# Fitting a nanobody to a peptidylprolyl isomerase

How does a binder cover a site where aromatic and aliphatic side chains lie among polar and charged ones? It has to bury greasy surface without stranding groups that need water or a partner. That is the problem this peptidylprolyl isomerase poses for a nanobody. All structures and binding effects here come from prediction, not measurement.

Target sequence: MKLTYILLICAFVAASAASDPKVKIGIKKRVENCTRKAKGGDLVHVHYRGALQDGTEFDSSYSRGTPFSFTLGARQVIKGWDQGILGMCEGEQRKLTIPPELGYGASGAGGGKIPPNAVLVFDTELVKIEPRSGSEEL

Starting nanobody: DVQLVESGGGLVQPGGSLRLSCAASESFSIMDLMAWYRQGPGEQRELVAVITSFGYTQYADSVKGRFTISRDNAKNMVYLLMSNLRPEDTAVYYCNRFEHGPWGQGTQVTVSS

Predicted complex (target, then binder):
Amino acid sequence: MKLTYILLICAFVAASAASDPKVKIGIKKRVENCTRKAKGGDLVHVHYRGALQDGTEFDSSYSRGTPFSFTLGARQVIKGWDQGILGMCEGEQRKLTIPPELGYGASGAGGGKIPPNAVLVFDTELVKIEPRSGSEEL
Amino acid sequence: DVQLVESGGGLVQPGGSLRLSCAASESFSIMDLMAWYRQGPGEQRELVAVITSFGYTQYADSVKGRFTISRDNAKNMVYLLMSNLRPEDTAVYYCNRFEHGPWGQGTQVTVSS
Repeated sequence: MKLTYILLICAFVAASAASDPKVKIGIKKRVENCTRKAKGGDLVHVHYRGALQDGTEFDSSYSRGTPFSFTLGARQVIKGWDQGILGMCEGEQRKLTIPPELGYGASGAGGGKIPPNAVLVFDTELVKIEPRSGSEEL
Repeated sequence: DVQLVESGGGLVQPGGSLRLSCAASESFSIMDLMAWYRQGPGEQRELVAVITSFGYTQYADSVKGRFTISRDNAKNMVYLLMSNLRPEDTAVYYCNRFEHGPWGQGTQVTVSS
């Protein structure tokens, strides 16, 4: 009885630690002759549409008319964005499917717009890269 | 566009504290990255602090350990608690979304030696 519980616990722990979760990246629009890919420390400007897995939209930069700006790789966005925007060319479009571990997790967000443990789907468009020196500052 | 109104500035002695407030005219979006900036006399506007919608914070080196940014999403408010103020902290302080304009009036902080 106790040995059976130990085996089940070990199996669950082993399965949980098998691999890190990853963003699923689909290329919607490629860019030919890309001279610069977004890298950590760049200031990036991104248009996006965010939806739940059932297609329910929770946010969009297009409806506000201005791109969203953040420093890539600086934890200024959810982990799935830092992973999924990395390496984009200016003008590239990606679909990001983000597991909850790389999104808002068990807490959810937006006063219930993002329920607990939600998978997120983002359509993203990298509008502009502003290279920044590799500063440790903001 | 969201309008942001700064308040809470004033004249303070070195070593003193102030709490700045930033009121937004609309609810913040789920992605909104909020920031405090400052512009001293004859200087360029500089980033002071950033806060994400999930509470992660980042600070300019010049204010680390002295300033604390916070936000209340339910009240559409962003705050900057400034402690151990120095004369070089004298500036007009602005609240905005990170790397967005236009800018509000700001709130003047003056640290007199």

Numbering is sequential along each chain, not by an antibody scheme. Mutations are always in the binder.

## T52S/E99R

In CDR2, T52 rests on target Q76. In CDR3, E99 touches target L43 and forms a salt bridge with target R132. Is T52S/E99R a predicted upgrade over the starting design?

No, it is a large downgrade. S52 has no stable contact, while R99 hydrogen-bonds to target T71 and Q76 and pairs with target E136 and E137. These gains may come at the expense of fit elsewhere, since binder L33 leaves target F70.

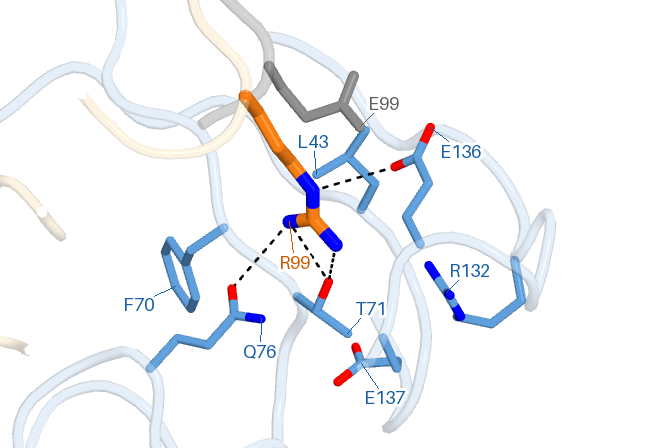
E99R near target L43, R132, E136 and E137, with the old side chain gray, the new one orange and target residues blue. Each close-up shows one of several predicted models, with close polar atoms joined by dashes; the text follows the consensus of the predictions, so the two can differ.

## Y56F/F98N

Y56 in CDR2 lies against target R75, and F98 in CDR3 against target L43 and F70. Is Y56F/F98N predicted to strengthen or weaken binding?

It is predicted to weaken it greatly, and the candidate cannot be placed reliably. Replacing a ring on a hydrophobic patch with a small amide is a plausible cause, though the lost tyrosine hydroxyl may also matter.

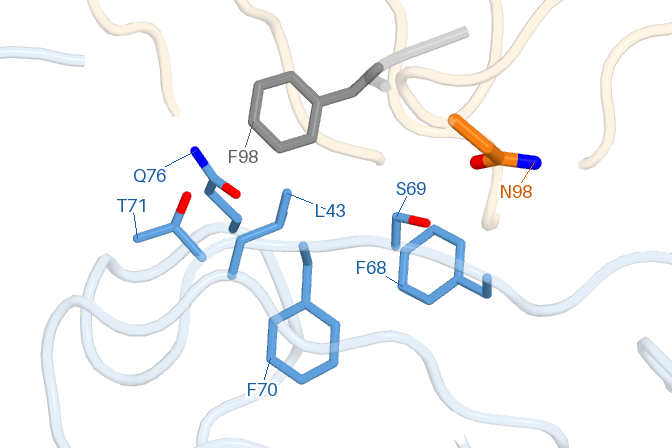
F98N, overlaid on the earlier design's pose, near target L43 and F70.

## L33F/F54I

L33 in CDR1 meets target F68, F70 and Q76, while F54 in CDR2 meets target V77 and I78. Would L33F/F54I be worth keeping?

No, predicted binding declines sharply, and no convincing complex emerges. Phenylalanine may be too bulky at 33, but its effect cannot be separated from that of F54I.

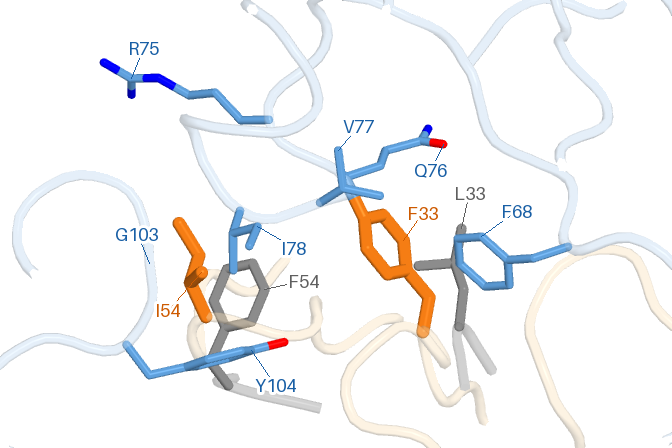
L33F/F54I beside target F68, Q76, V77 and I78.

## I30V/F54Q

I30 in CDR1 sits among target F58, D59, Y104, A109, G110 and I114, and F54 covers target V77 and I78. Does I30V/F54Q make the binder less sticky?

No, it is predicted to become stickier, and this is now the best design so far. V30 keeps target F58, D59 and I114, and its backbone hydrogen-bonds to target Y104, which Q54 also touches. Binder M31 gains target V77, while binder Y56 loses target R75. The smaller valine may let CDR1 settle more comfortably.

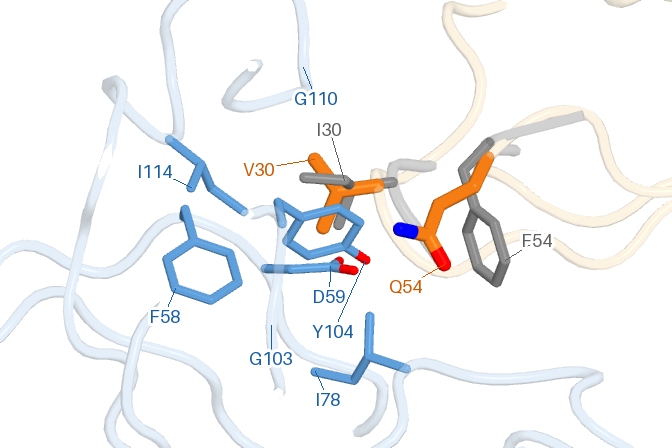
I30V/F54Q with target F58, D59, Y104 and I114.

## S29D/E99Y

S29 in CDR1 grazes target Y48, D59 and R64, and E99 still meets target L43 and R132. What happens to affinity with S29D/E99Y?

Predicted affinity holds steady, so the pair is not adopted. D29 forms a salt bridge with target R64 but approaches the negative target D59, effects that may cancel. Y99 keeps target L43 and trades the salt bridge for a hydrogen bond to target E136.

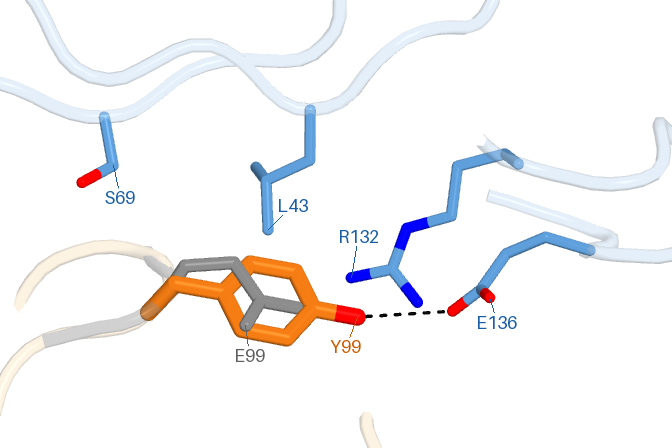
E99Y with target L43, R132 and E136.

## S29A/Q54Y

S29 skims target Y48, D59 and R64, and Q54 leans on target Y104. Is S29A/Q54Y an upgrade over the best design so far?

No, it is a predicted downgrade. Y54 contacts target V77, I78 and Y104 and hydrogen-bonds to the backbone of target R75 and V77. However, binder V30 loses target I114, and its backbone bond switches from target Y104 to D59. The large ring may pull CDR1 out of position.

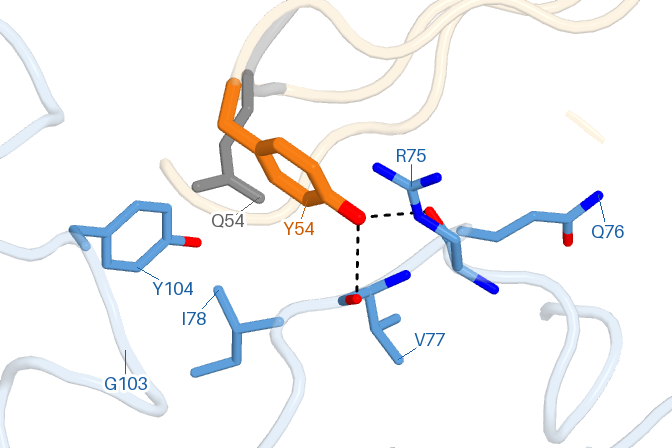
Q54Y with target R75, V77, I78 and Y104.

## T52S/S53A

In CDR2, T52 contacts target Q76 and S53 brushes target Y104. Should T52S/S53A strengthen or weaken binding?

It is predicted to strengthen it, and both mutations are carried forward. S52 stays on target Q76, and A53 has no lasting partner. Binder V30 gains packing against target Y104 and A109, and binder Q54 reaches target I78, so trimming the loop may allow closer seating. T52S also accompanied E99R, which suggests that the arginine or the earlier background caused that loss.

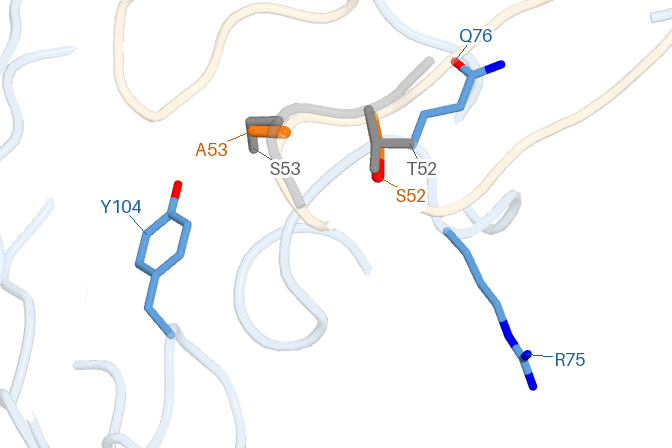
T52S/S53A near target R75, Q76 and Y104.

## Q58L/F98G

Q58 in CDR2 hydrogen-bonds to target Q76, and F98 rests on target F70. If Q58L/F98G were adopted, would it be worth keeping?

No, modelled binding declines steeply, with no dependable arrangement on the target. Leucine cannot make the side-chain hydrogen bond, and glycine removes the ring while loosening the loop. Either could be responsible.

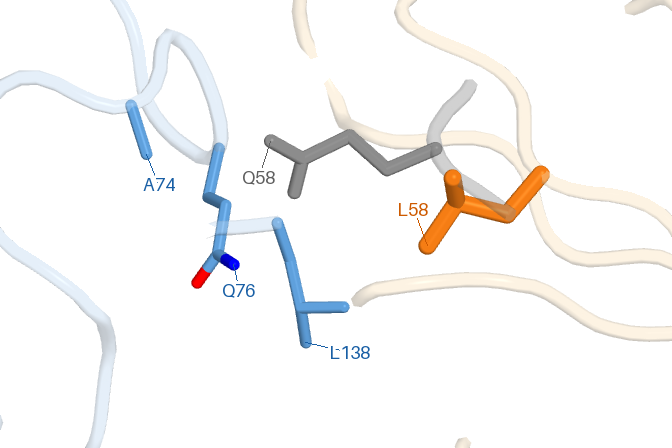
Q58L with target A74, Q76 and L138.

## S52R/Y59F

S52 sits against target Q76, and Y59 in CDR2 just reaches target L138. With S52R/Y59F, does the binder become less sticky?

Yes, far less sticky by prediction, and its placement becomes uncertain. A long, charged arginine probably does not fit where serine did, although Y59F may contribute.

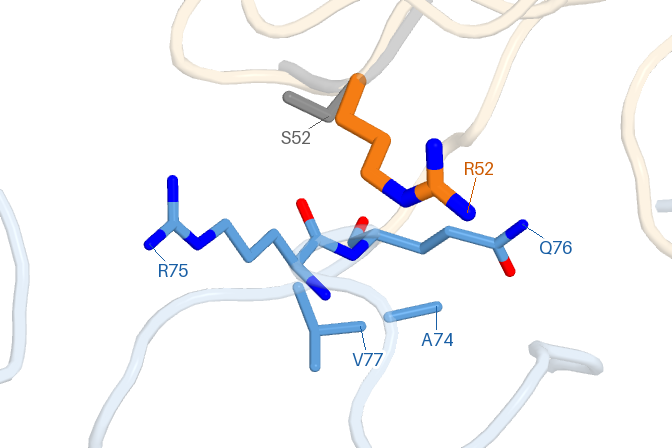
S52R, overlaid on the earlier design's pose, near target R75, Q76 and V77.

## V30L/Q54L

V30 nestles among target F58, D59, Y104, A109 and I114, while Q54 touches target I78 and Y104. What happens to affinity when V30L/Q54L is introduced?

Computed affinity falls a long way. L54 keeps the same neighbours, but L30 loses target D59 and Y104, including the backbone hydrogen bond. Leucine's longer, differently branched shape may suit this pocket poorly.

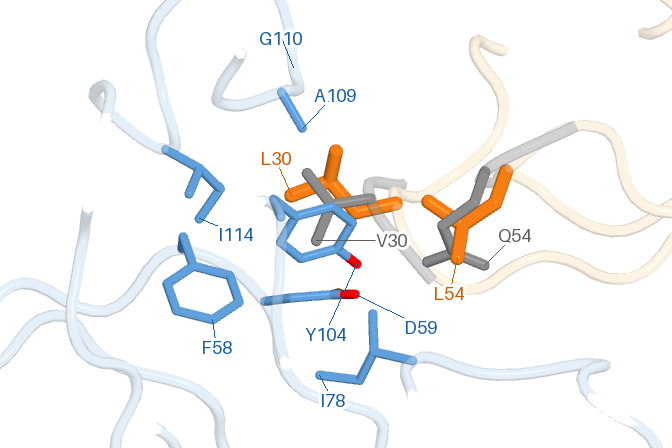
V30L/Q54L among target F58, D59, I78, Y104 and I114.

## Q58N/Y59H

Q58 bonds to target Q76, and Y59 lightly touches target L138. Is Q58N/Y59H an upgrade?

No, it is a predicted sideways move and is not kept. N58 gives up the hydrogen bond and rests on target L138, while H59 remains peripheral. That bond therefore looks dispensable.

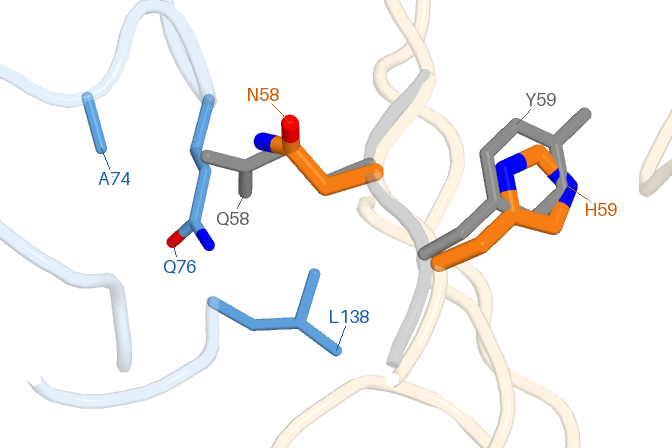
Q58N/Y59H with target A74, Q76 and L138.

## Q58E/H100P

Q58 retains its bond to target Q76, and H100 in CDR3 grazes target T66. Is Q58E/H100P expected to strengthen or weaken binding?

It is expected to weaken it severely. No trustworthy complex results, so contacts cannot say why. An unpaired charge or a proline distorting CDR3 are both possibilities.

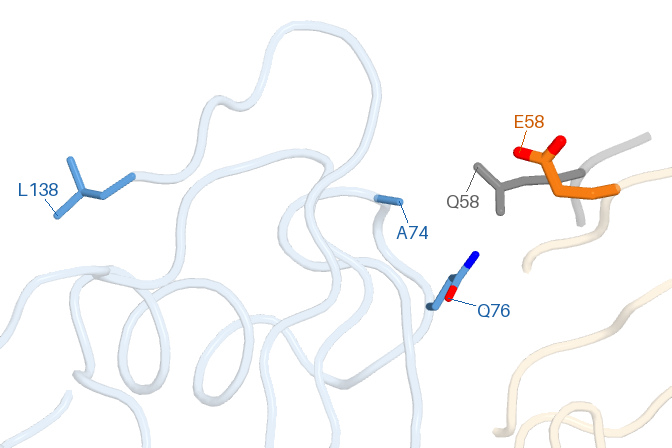
Q58E with target A74, Q76 and L138.

## L33I/Y59H

L33 lies on target F68, F70 and Q76, and Y59 sits at the edge of target L138. Would L33I/Y59H be worth keeping?

Yes, predicted binding improves, making this the best design so far. Both new residues keep the old partners, while target Q76 gains contact with binder F98 and loses its bond to binder Q58. Isoleucine may fit the aromatic patch better, but the contacts do not settle which mutation helps.

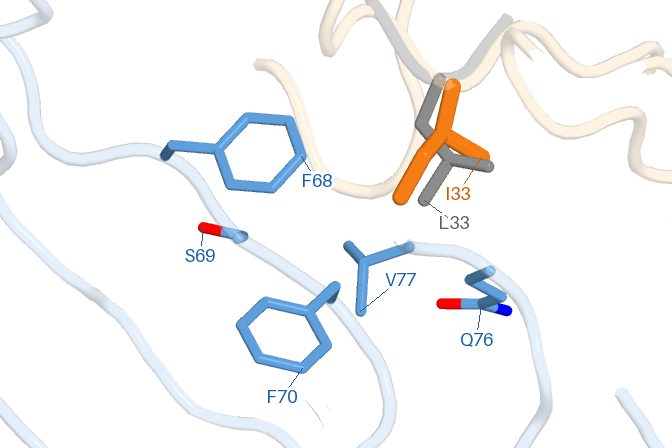
L33I against target F68, F70 and Q76.

## D32E/S52T

D32 in CDR1 scarcely meets target F68, and S52 contacts target Q76. Does D32E/S52T leave the binder less sticky?

Yes, it is predicted to be much less sticky. E32 and T52 keep those partners, yet binder V30 loses packing against target Y104 and A109 while gaining target D59. The added bulk may undo the closer seating seen with T52S/S53A.

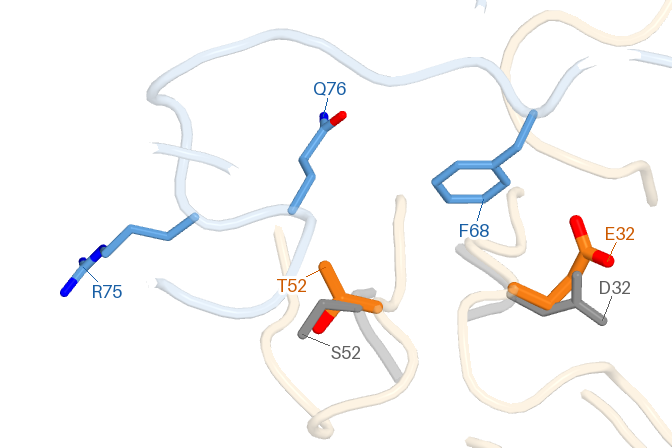
D32E/S52T near target F68, R75 and Q76.

## S29G/I33L

S29 now hydrogen-bonds to target D59, and I33 covers target F68, F70 and Q76. What does S29G/I33L do to affinity?

Predicted affinity falls. G29 loses the hydrogen bond, L33 keeps the same neighbours, and binder V30 again loses packing against target Y104 and A109. A more flexible CDR1, the return to leucine, or both may be the cause.

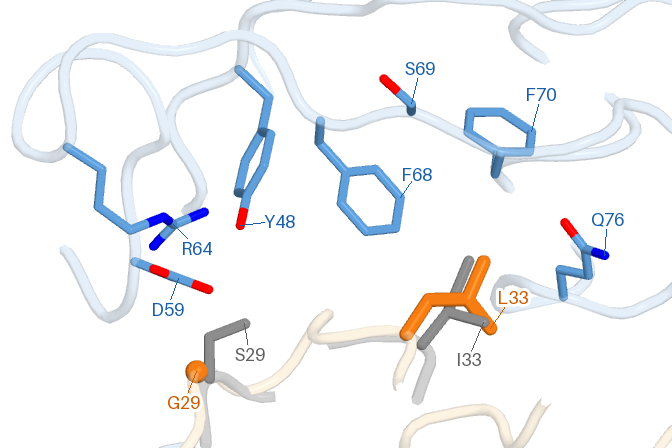
S29G/I33L with target D59, F68, F70 and Q76.

## What does this target want from a binder?

The best design overall carries I30V/L33I/T52S/S53A/F54Q/Y59H and is predicted to bind far better than the start.

Final sequence: DVQLVESGGGLVQPGGSLRLSCAASESFSVMDIMAWYRQGPGEQRELVAVISAQGYTQHADSVKGRFTISRDNAKNMVYLLMSNLRPEDTAVYYCNRFEHGPWGQGTQVTVSS

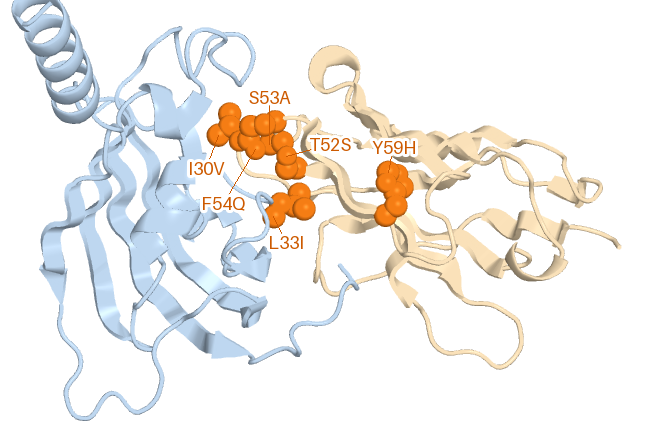
The whole final complex, with the target pale blue, the binder pale orange and side chains that differ from the start as orange spheres.

The predictions favor a compact hydrophobic core in CDR1. Binder V30 fits against target F58, Y104, A109 and I114, binder M31 among target Y48, F68, V77, W81 and F122, and binder I33 on target F68 and F70. Beside them, binder S29 hydrogen-bonds to target D59.

In CDR2 they favor small residues at 52 and 53, and glutamine over the greasier residues tried at 54. In CDR3 they favor keeping the F98 ring on target F70. Binder E99 pairs with target R132, though tyrosine at 99 appears tolerated, as does asparagine at 58.

Because the mutations come in pairs, each single-position preference is an inference. Taken together, the predictions argue against extra bulk at 30, 33 or 52, removing the ring at 98, and adding contacts at the rim that disturb the fit of CDR1.